Recognition of a Knr4/Smi1-like domain by a minibinder

A surface that mixes oily and charged side chains poses a double problem: a partner must cover the nonpolar groups without stranding the nearby charges away from water. The site on this target, a Knr4/Smi1-like domain-containing protein from Exiguobacterium, is such a surface. Its aromatic and aliphatic residues lie among carboxylates, arginines and glycine-containing loops.

Target sequence: MTGVNLLMTLKTLKERLIHNRLEVQREEGYVETELFTFQPPATKDDLARLPHRSPSQMIDFLTLHNGAQLFVHPTYGGRIQLFSVEEINEYQEIWECPEQFIPVGAGRDGEWIVCEVVNEHENYIWVGEFLTYTDDTEKLPMDYTRWFDYLIVAQGAHFWDWFRG

Starting binder, 91 residues: SLEFLENLEILRAMKEAFDMLVPEVEEMEANGEIDFDNLAASPNSPSALLARDILRDLLREVFARRGVTVSDETFEDILDFSMSRLRKKYA

Folding the sequences together gives this model.
């Protein structure tokens, strides 16, 4: 395969899960069992409520899961969250996102991940921090699908910090 | 603990309080009541402690108005988180 496919990345991840758990090696060399929760598919009514500019790559995920929690720490509860349709709309208001910026998810430390939708075939992930996002939001050199693939490959590590200026 | 970041009502309240705080501290800095270099240097600096007291009052006011109830421990975690972001903003 020469390209990245969101649904393939998701399928491969799920095949590695045992009872929604994955053993993850962290930087200290410690192995941690982290949890994954996938919501049921978005309904037709859910999808009808999506922001107009919602990227098709994100909609592909939502048709399988209306939200998910990834790499959940079993004791402290920190996680990477992929938003449901309801959450997308709520965070678009809270973040005050312009119409072309669609909330995608949140990182463990409250990072807000948003997708800039340029057109049907072009989108870019931006990362900001809660309460300082207007001053510290950064565009990553990747679309939604590539971002998701990196996230899984990096086992939920904050790889996006590598691109922050 | 950062579990409060998973609660939308808490996030809405935190954002409102923070949005009320920022213009106030910027006005205070312009008037010499707060020094951003001092605020950013340490969480215990005079400017940081002053801003923290103001934010504490704003958070309590906003939480009460919105019907948000949290434990004292969670409240201090929220205050610490918000102050860390304020200090980062002016670093």
């Amino acid at each position: 395969m020469t390209g990245v496919n969101l649904l393939m990345t998701l399928k491969t991840l799920k095949e590695r899960l045992i009872h929604n758990r994955l053993e993850v090696q962290r930087e200290e060399g410690y192995v941690e069992t982290e949890l994954f929760t996938f919501q049921p598919p978005a309904t037709k009514d859910d999808l009808a409520r999506l922001p107009h500019r919602s990227p098709s790559q994100m909609i592909d995920f939502l048709t399988l899961h209306n939200g998910a929690q990834l790499f959940v720490h079993p004791t402290y509860g920190g996680r990477i969250q992929l938003f449901s349709v309801e959450e997308i709309n709520e965070y678009q208001e809270i973040w005050e996102c312009p119409e072309q910026f669609i909330p995608v998810g949140a990182g463990r430390d409250g990072e807000w991940i948003v997708c800039e939708v340029v057109n049907e075939h072009e989108n870019y992930i931006w990362v900001g921090e809660f309460l300082t996002y207007t001053d510290d939001t950064e565009k990553l050199p990747m679309d939604y699908t590539r971002w998701f693939d990196y996230l899984i490959v990096a086992q939920g590590a904050h790889f996006w910090d590598w691109f922050r200026g | 603990s950062l579990e409060f970041l998973e609660n939308l009502e808490i996030l809405r309240a935190m954002k409102e309080a923070f949005d009320m705080l920022v213009p106030e501290v910027e006005e205070m800095e312009a008037n010499g009541e707060i020094d951003f270099d001092n605020l950013a240097a340490s969480p215990n600096s005079p400017s940081a402690l002053l801003a923290r007291d103001i934010l504490r009052d704003l958070l309590r006011e906003v939480f009460a108005r919105r019907g948000v109830t949290v434990s004292d421990e969670t409240f201090e975690d929220i205050l610490d988180f918000s102050m860390s972001r304020l200090r980062k903003k002016y670093a």

All structures here, and the direction of every change in binding, come from computation and have not been checked by experiment. The binder meets the target with its N-terminal loop, helix 1 and helix 4. Each step mutates the reference, the best design so far, and is judged against it.

Step 1. Changing proline 23 to alanine, in binder helix 1, leaves predicted binding essentially unchanged. Alanine generally suits a helix better than proline, but neither residue makes a lasting contact with the target. The starting design remains the reference.

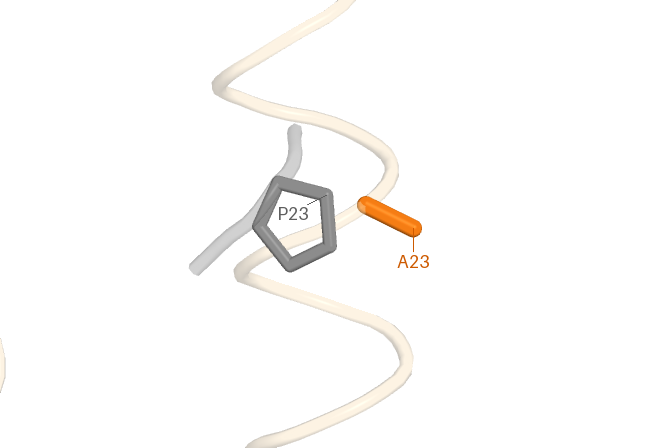
Proline 23 to alanine, with the old side chain gray and the new one orange; target residues, blue in other close-ups, are too distant to appear. Dashes in these pictures mark polar contacts in a single prediction; the text goes by what most predictions agree on, which may be fewer bonds.

Step 2. The mutation of arginine 85 to isoleucine, in helix 4, is predicted to impair binding. The arginine forms a salt bridge with target Glu129, hydrogen-bonds to the backbone of Asp109 and Phe130, and rests against Leu131 and Thr132. Isoleucine can supply none of the polar interactions, which probably explains the loss, although the mutant cannot be placed reliably on the target.

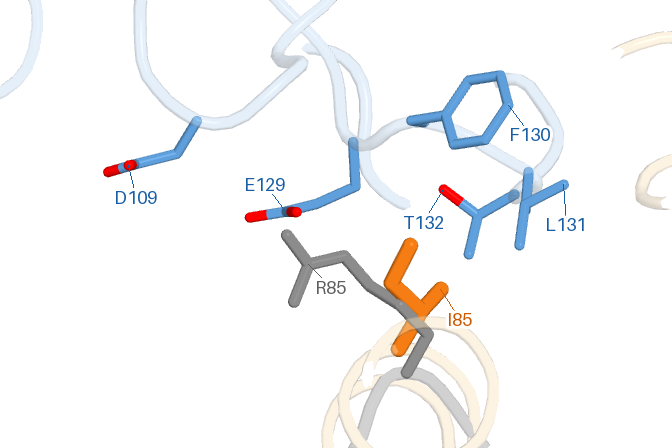
Arginine 85 to isoleucine, beside target Asp109, Glu129, Phe130, Leu131 and Thr132.

Step 3. With phenylalanine 81 changed to threonine, also in helix 4, the design is expected to be a much weaker binder. The original ring lies against target Phe130 and Leu131. No dependable model of the new complex emerges, but a small, partly polar side chain would presumably leave this nonpolar pair poorly covered.

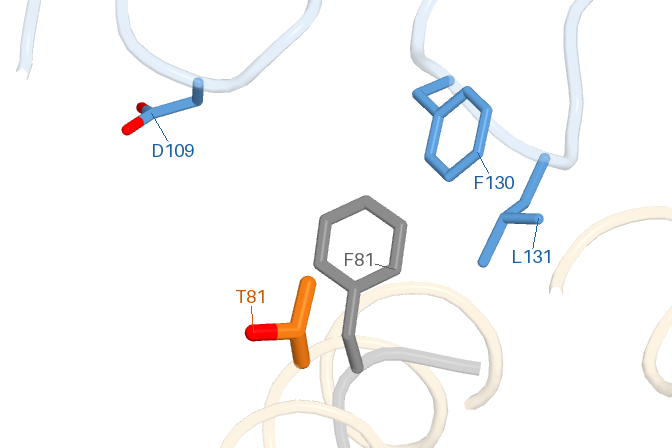
Phenylalanine 81 to threonine, with target Asp109, Phe130 and Leu131.

Step 4. Mutating leucine 11 to phenylalanine, in helix 1, is predicted to impair binding severely. Leucine fits against target Tyr91 and Phe130. The replacement is also hydrophobic, so the likely fault is the size or shape of its rigid ring, though the mutant's position is too uncertain to show a clash.

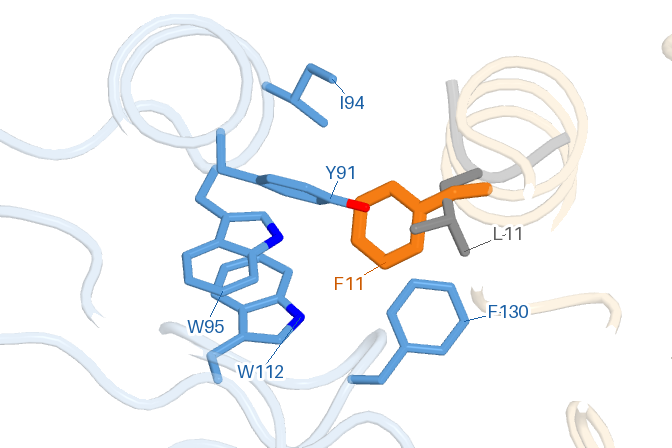
Leucine 11 to phenylalanine, among target Tyr91, Ile94, Trp95, Trp112 and Phe130.

Step 5. Serine 82 to aspartate, in helix 4, gives what is expected to be a far weaker binder. Serine only grazes target Leu131, and the mutant has no trustworthy bound model, so contacts do not explain the result. One possibility is the cost of holding a carboxylate beside a nonpolar patch on an already acidic surface.

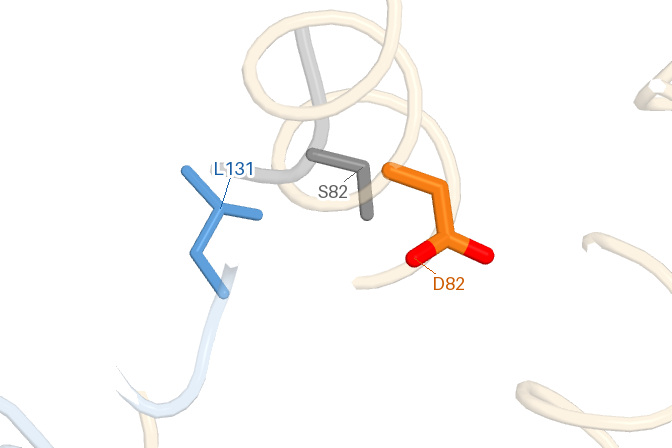
Serine 82 to aspartate, next to target Leu131.

Step 6. Leucine 5 to lysine, glutamate 6 to arginine and arginine 85 to proline are together predicted to impair binding greatly. In the reference, binder Leu5 lightly touches target Tyr91, Asp109, Gly110 and Phe130, while its loop neighbor Glu6 pairs with target Arg79. The new arrangement is uncertain. Arginine at position 6 could repel Arg79, and proline removes the polar group of Arg85 and may distort helix 4, but the blame cannot be apportioned.

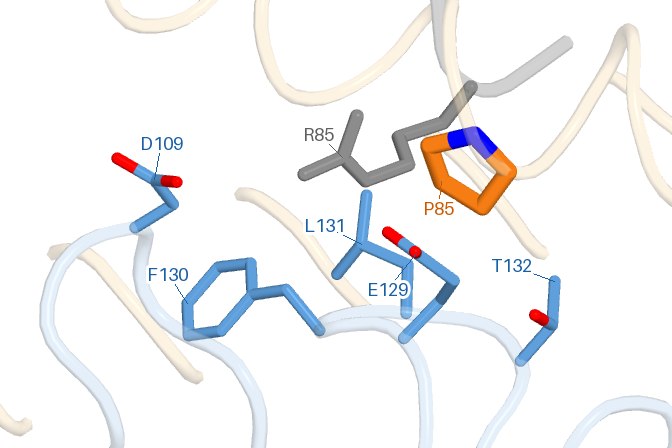
Arginine 85 to proline, with target Asp109, Glu129, Phe130, Leu131 and Thr132.

Step 7. A design combining glutamate 3 to aspartate, leucine 5 to methionine and leucine 11 to tyrosine is expected to bind much more weakly. The two original loop residues make only glancing contacts, Glu3 with target Tyr76, whereas Leu11 sits against the target's aromatic rings. A ring at position 11 recalls step 4 and is a reasonable suspect, but it is not tested alone here, and no reliable complex is obtained.

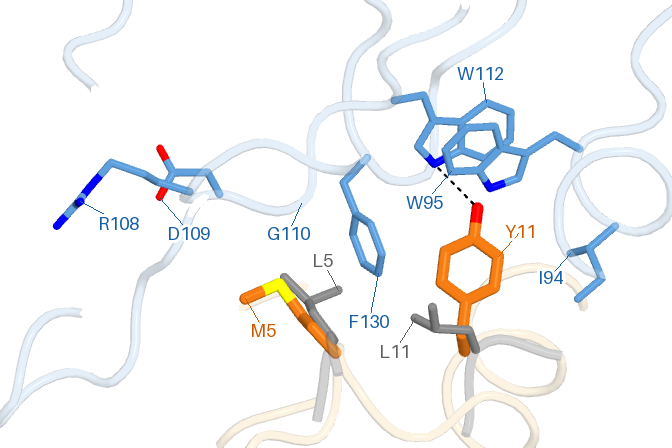
Leucine 11 to tyrosine and leucine 5 to methionine, near target Ile94, Trp95, Asp109, Trp112 and Phe130.

Step 8. Glutamate 6 to asparagine makes no appreciable difference to predicted binding. The salt bridge with target Arg79 disappears, but asparagine still lies against that residue, and binder Leu5 and Leu8 gain contacts with target Asp109 and Ile94, respectively. Either the ion pair contributes little or the new packing offsets its loss. The reference is still the starting design.

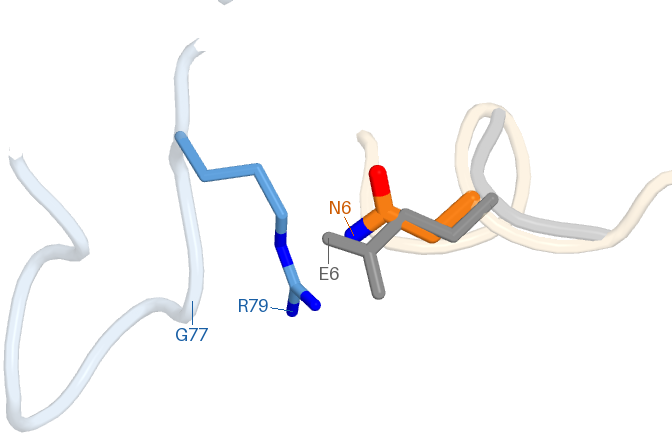
Glutamate 6 to asparagine, with target Gly77 and Arg79.

Step 9. Glutamate 6 to tyrosine is predicted to improve binding. In place of the salt bridge, tyrosine hydrogen-bonds to the backbone of target Arg79 and packs against Arg79 and Gln81. Binder Glu3 takes over the pairing with Arg79, and Leu5 settles onto target Gly110. The gain plausibly comes from adding a broad ring and a hydrogen bond while the target's charge stays paired. This design becomes the reference.

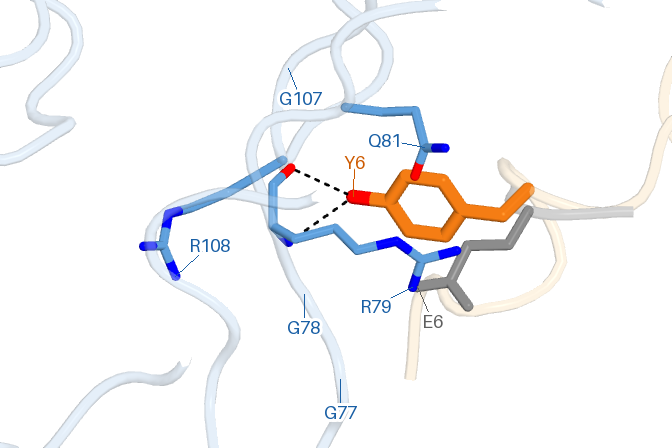
Glutamate 6 to tyrosine, with target Gly78, Arg79, Gln81, Gly107 and Arg108.

Step 10. After mutation of leucine 8 to serine, early in helix 1, binding is expected to stay about the same. Packing against target Glu90, Tyr91 and Ile94 gives way to a hydrogen bond with Glu90. A large nonpolar side chain thus seems dispensable here, but the serine is not carried forward.

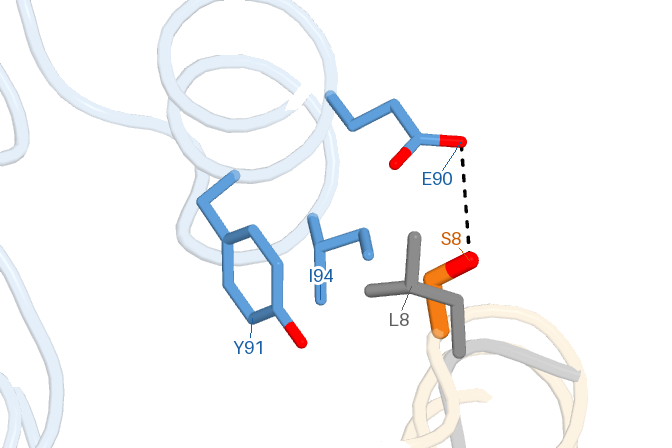
Leucine 8 to serine, facing target Glu90, Tyr91 and Ile94.

Step 11. Leucine 2 to aspartate, leucine 5 to lysine and leucine 8 to glutamine jointly produce a large predicted loss of binding. In the reference, Leu2 skims target Arg108 and Asp109, Leu5 covers target Asp109 and Gly110, and Leu8 meets the helix bearing target Tyr91. The mutant finds no convincing placement. Aspartate may be repelled by Asp109, and lysine 5 also appears in the unfavorable set of step 6, but neither is tested separately.

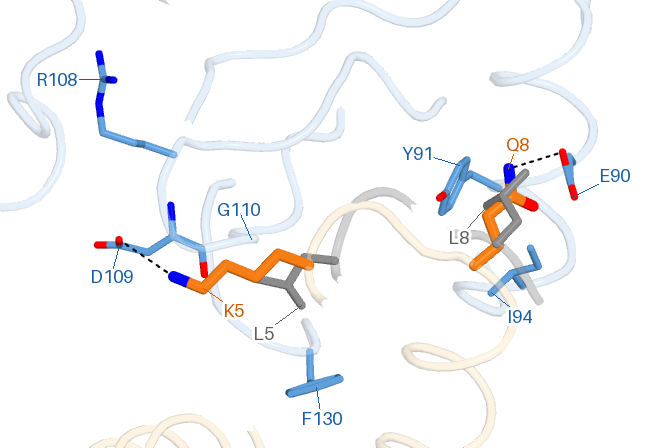
Leucine 8 to glutamine and leucine 5 to lysine, with target Glu90, Tyr91, Ile94, Asp109 and Gly110.

Step 12. Changing tyrosine 6 to aspartate is expected to yield a weaker binder. Aspartate forms its own salt bridge with target Arg79, but the backbone hydrogen bond and the Gln81 contact are lost. Binder Glu3 also releases Arg79, and Leu5 leaves target Gly110. Together with steps 8 and 9, this suggests that tyrosine's packing and hydrogen bonding are worth more here than a complementary charge. Tyr6 stays.

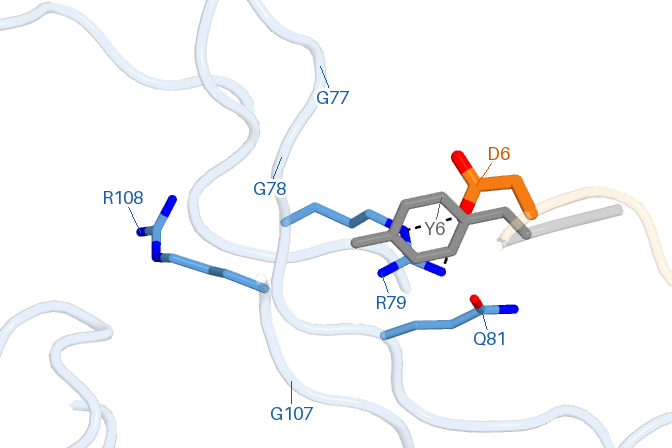
Tyrosine 6 to aspartate, with target Gly78, Arg79, Gln81, Gly107 and Arg108.

Step 13. The mutation of leucine 8 to proline is predicted to improve binding. Proline keeps the contacts with target Glu90 and Tyr91 and gives up Ile94, while binder Phe81 gains a contact with target Gly110. These shifts do not clearly explain the benefit. Proline is often well accommodated in the first turn of a helix, and may steady the junction with the preceding loop. The reference now carries Tyr6 and Pro8.

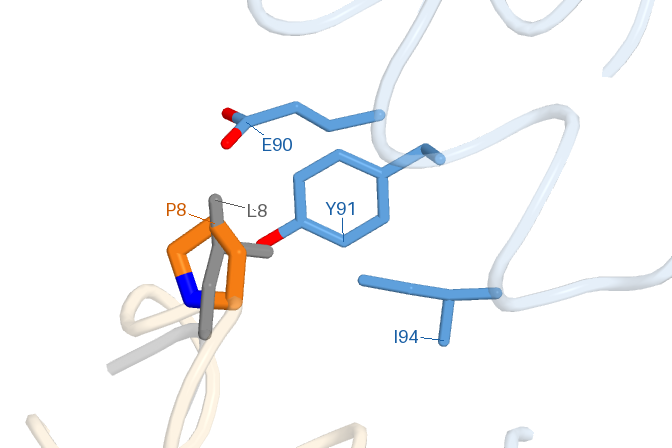
Leucine 8 to proline, facing target Glu90, Tyr91 and Ile94.

Step 14. Methionine 14 to arginine, in helix 1, is predicted to impair binding. The side chain trades packing on target Phe130 for a salt bridge with Glu129. Binder Leu11 also loses Phe130, and Arg12 loses its pairing with target Glu90. New contacts from binder Leu2 to target Tyr76 and Gly78 do not compensate. Nonpolar cover for Phe130 appears to matter more than the new ion pair, and methionine is retained.

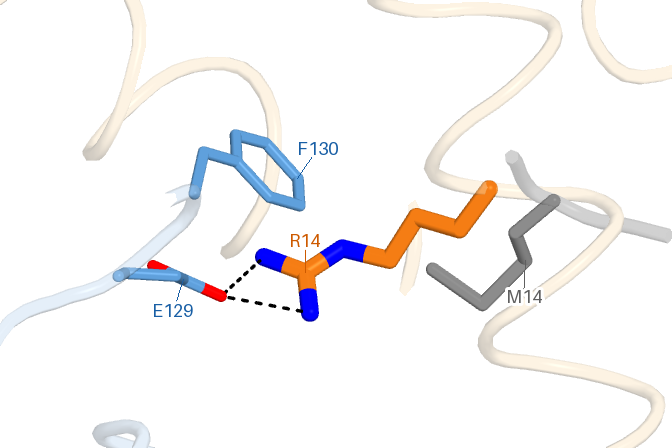
Methionine 14 to arginine, beside target Glu129 and Phe130.

Step 15. With arginine 85 mutated to leucine, a much weaker binder is expected. Leucine still touches target Leu131, but the Glu129 salt bridge and the backbone hydrogen bonds vanish, and binder Phe81 comes away from target Gly110 and Leu131. Added contacts with target Tyr76 and Thr132 are not enough to offset this. As in step 2, a hydrocarbon seems unable to stand in for the guanidinium group.

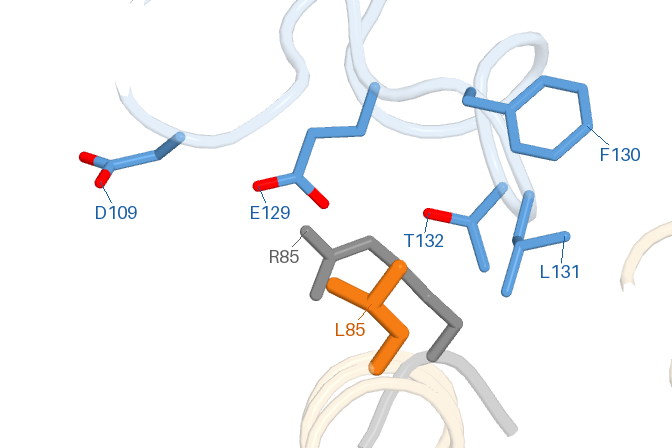
Arginine 85 to leucine, with target Asp109, Glu129, Phe130, Leu131 and Thr132.

Step 16. Leucine 2 to lysine, leucine 11 to isoleucine and isoleucine 34 to phenylalanine together give what is expected to be a stronger binder. Where Leu2 hardly engaged, Lys2 forms a salt bridge with target Asp109, lies against Tyr76 and Gly78, and makes a main-chain hydrogen bond with Tyr76. Binder Tyr6 adds a hydrogen bond to the backbone of target Arg108. Ile11 keeps target Phe130 but loses Tyr91 and Ile94, and loop position 34 has no persistent target contact before or after. Lysine offers the most visible explanation, but its contribution is not isolated. All three mutations enter the reference.

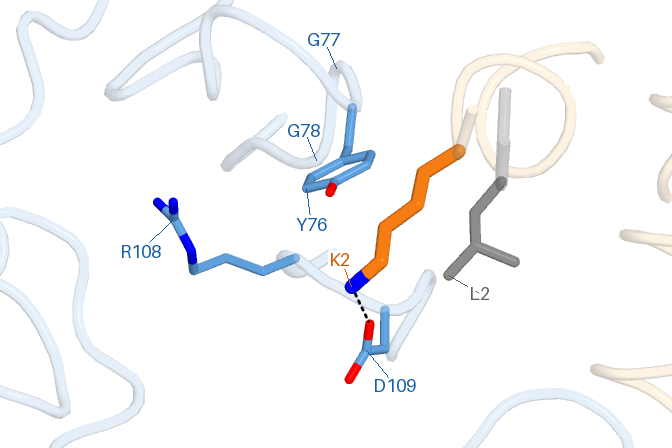
Leucine 2 to lysine, with target Tyr76, Gly77, Gly78, Arg108 and Asp109.

Step 17. Lysine 89 to leucine, in helix 4, is predicted to be neutral for binding. The salt bridge with target Asp135 is lost and the contact with Thr132 becomes marginal, while binder Arg85 regains a hydrogen bond to the backbone of target Phe130. The ion pair appears expendable, perhaps because water competes for both charges. The reference keeps its lysine.

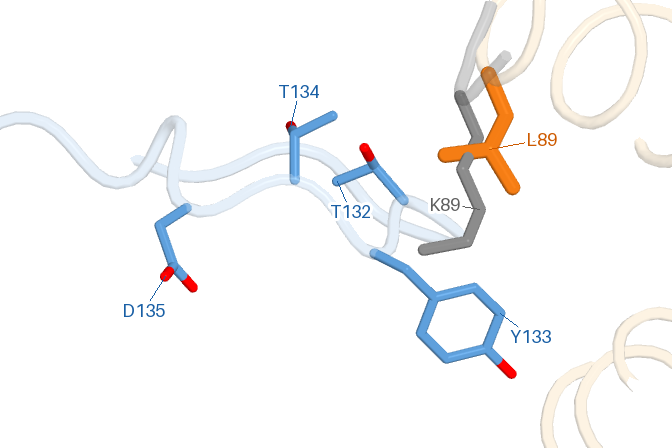
Lysine 89 to leucine, near target Thr132, Tyr133, Thr134 and Asp135.

The best design is that of step 16, which is expected to be a much stronger binder than the starting one. It carries leucine 2 to lysine, glutamate 6 to tyrosine, leucine 8 to proline, leucine 11 to isoleucine and isoleucine 34 to phenylalanine.

Final sequence: SKEFLYNPEIIRAMKEAFDMLVPEVEEMEANGEFDFDNLAASPNSPSALLARDILRDLLREVFARRGVTVSDETFEDILDFSMSRLRKKYA

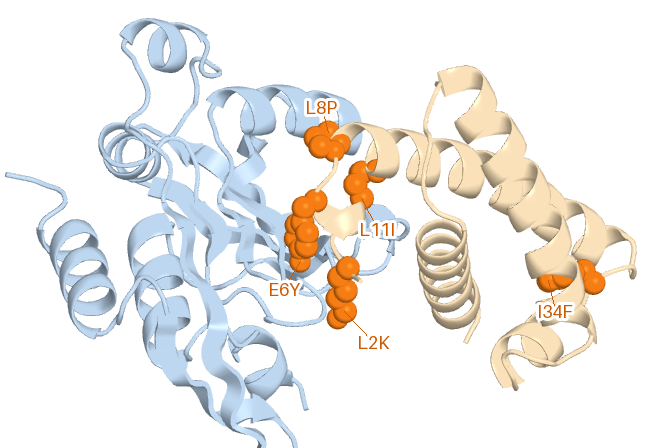
The whole final complex, with the target pale blue, the binder pale orange and the side chains that differ from the start shown as orange spheres.

The predictions favor a binder that covers target Phe130 and Leu131 with well-fitted nonpolar groups: phenylalanine at 81, methionine at 14, and leucine or isoleucine at 11. Beside this patch they favor arginine at 85, which can both pack against the target and pair with its Glu129. Near the N-terminus they prefer tyrosine at 6, hydrogen-bonded to the target backbone, and proline at 8. Lysine at 2, reaching target Asp109, is supported only as part of a combination.

The same predictions argue against an aromatic ring at 11, threonine at 81, aspartate at 82 and an aliphatic residue at 85. They also caution against valuing salt bridges for their own sake: those from positions 6 and 89 can be given up at little predicted cost, while one gained at 14, at the expense of nonpolar packing, accompanies weaker predicted binding.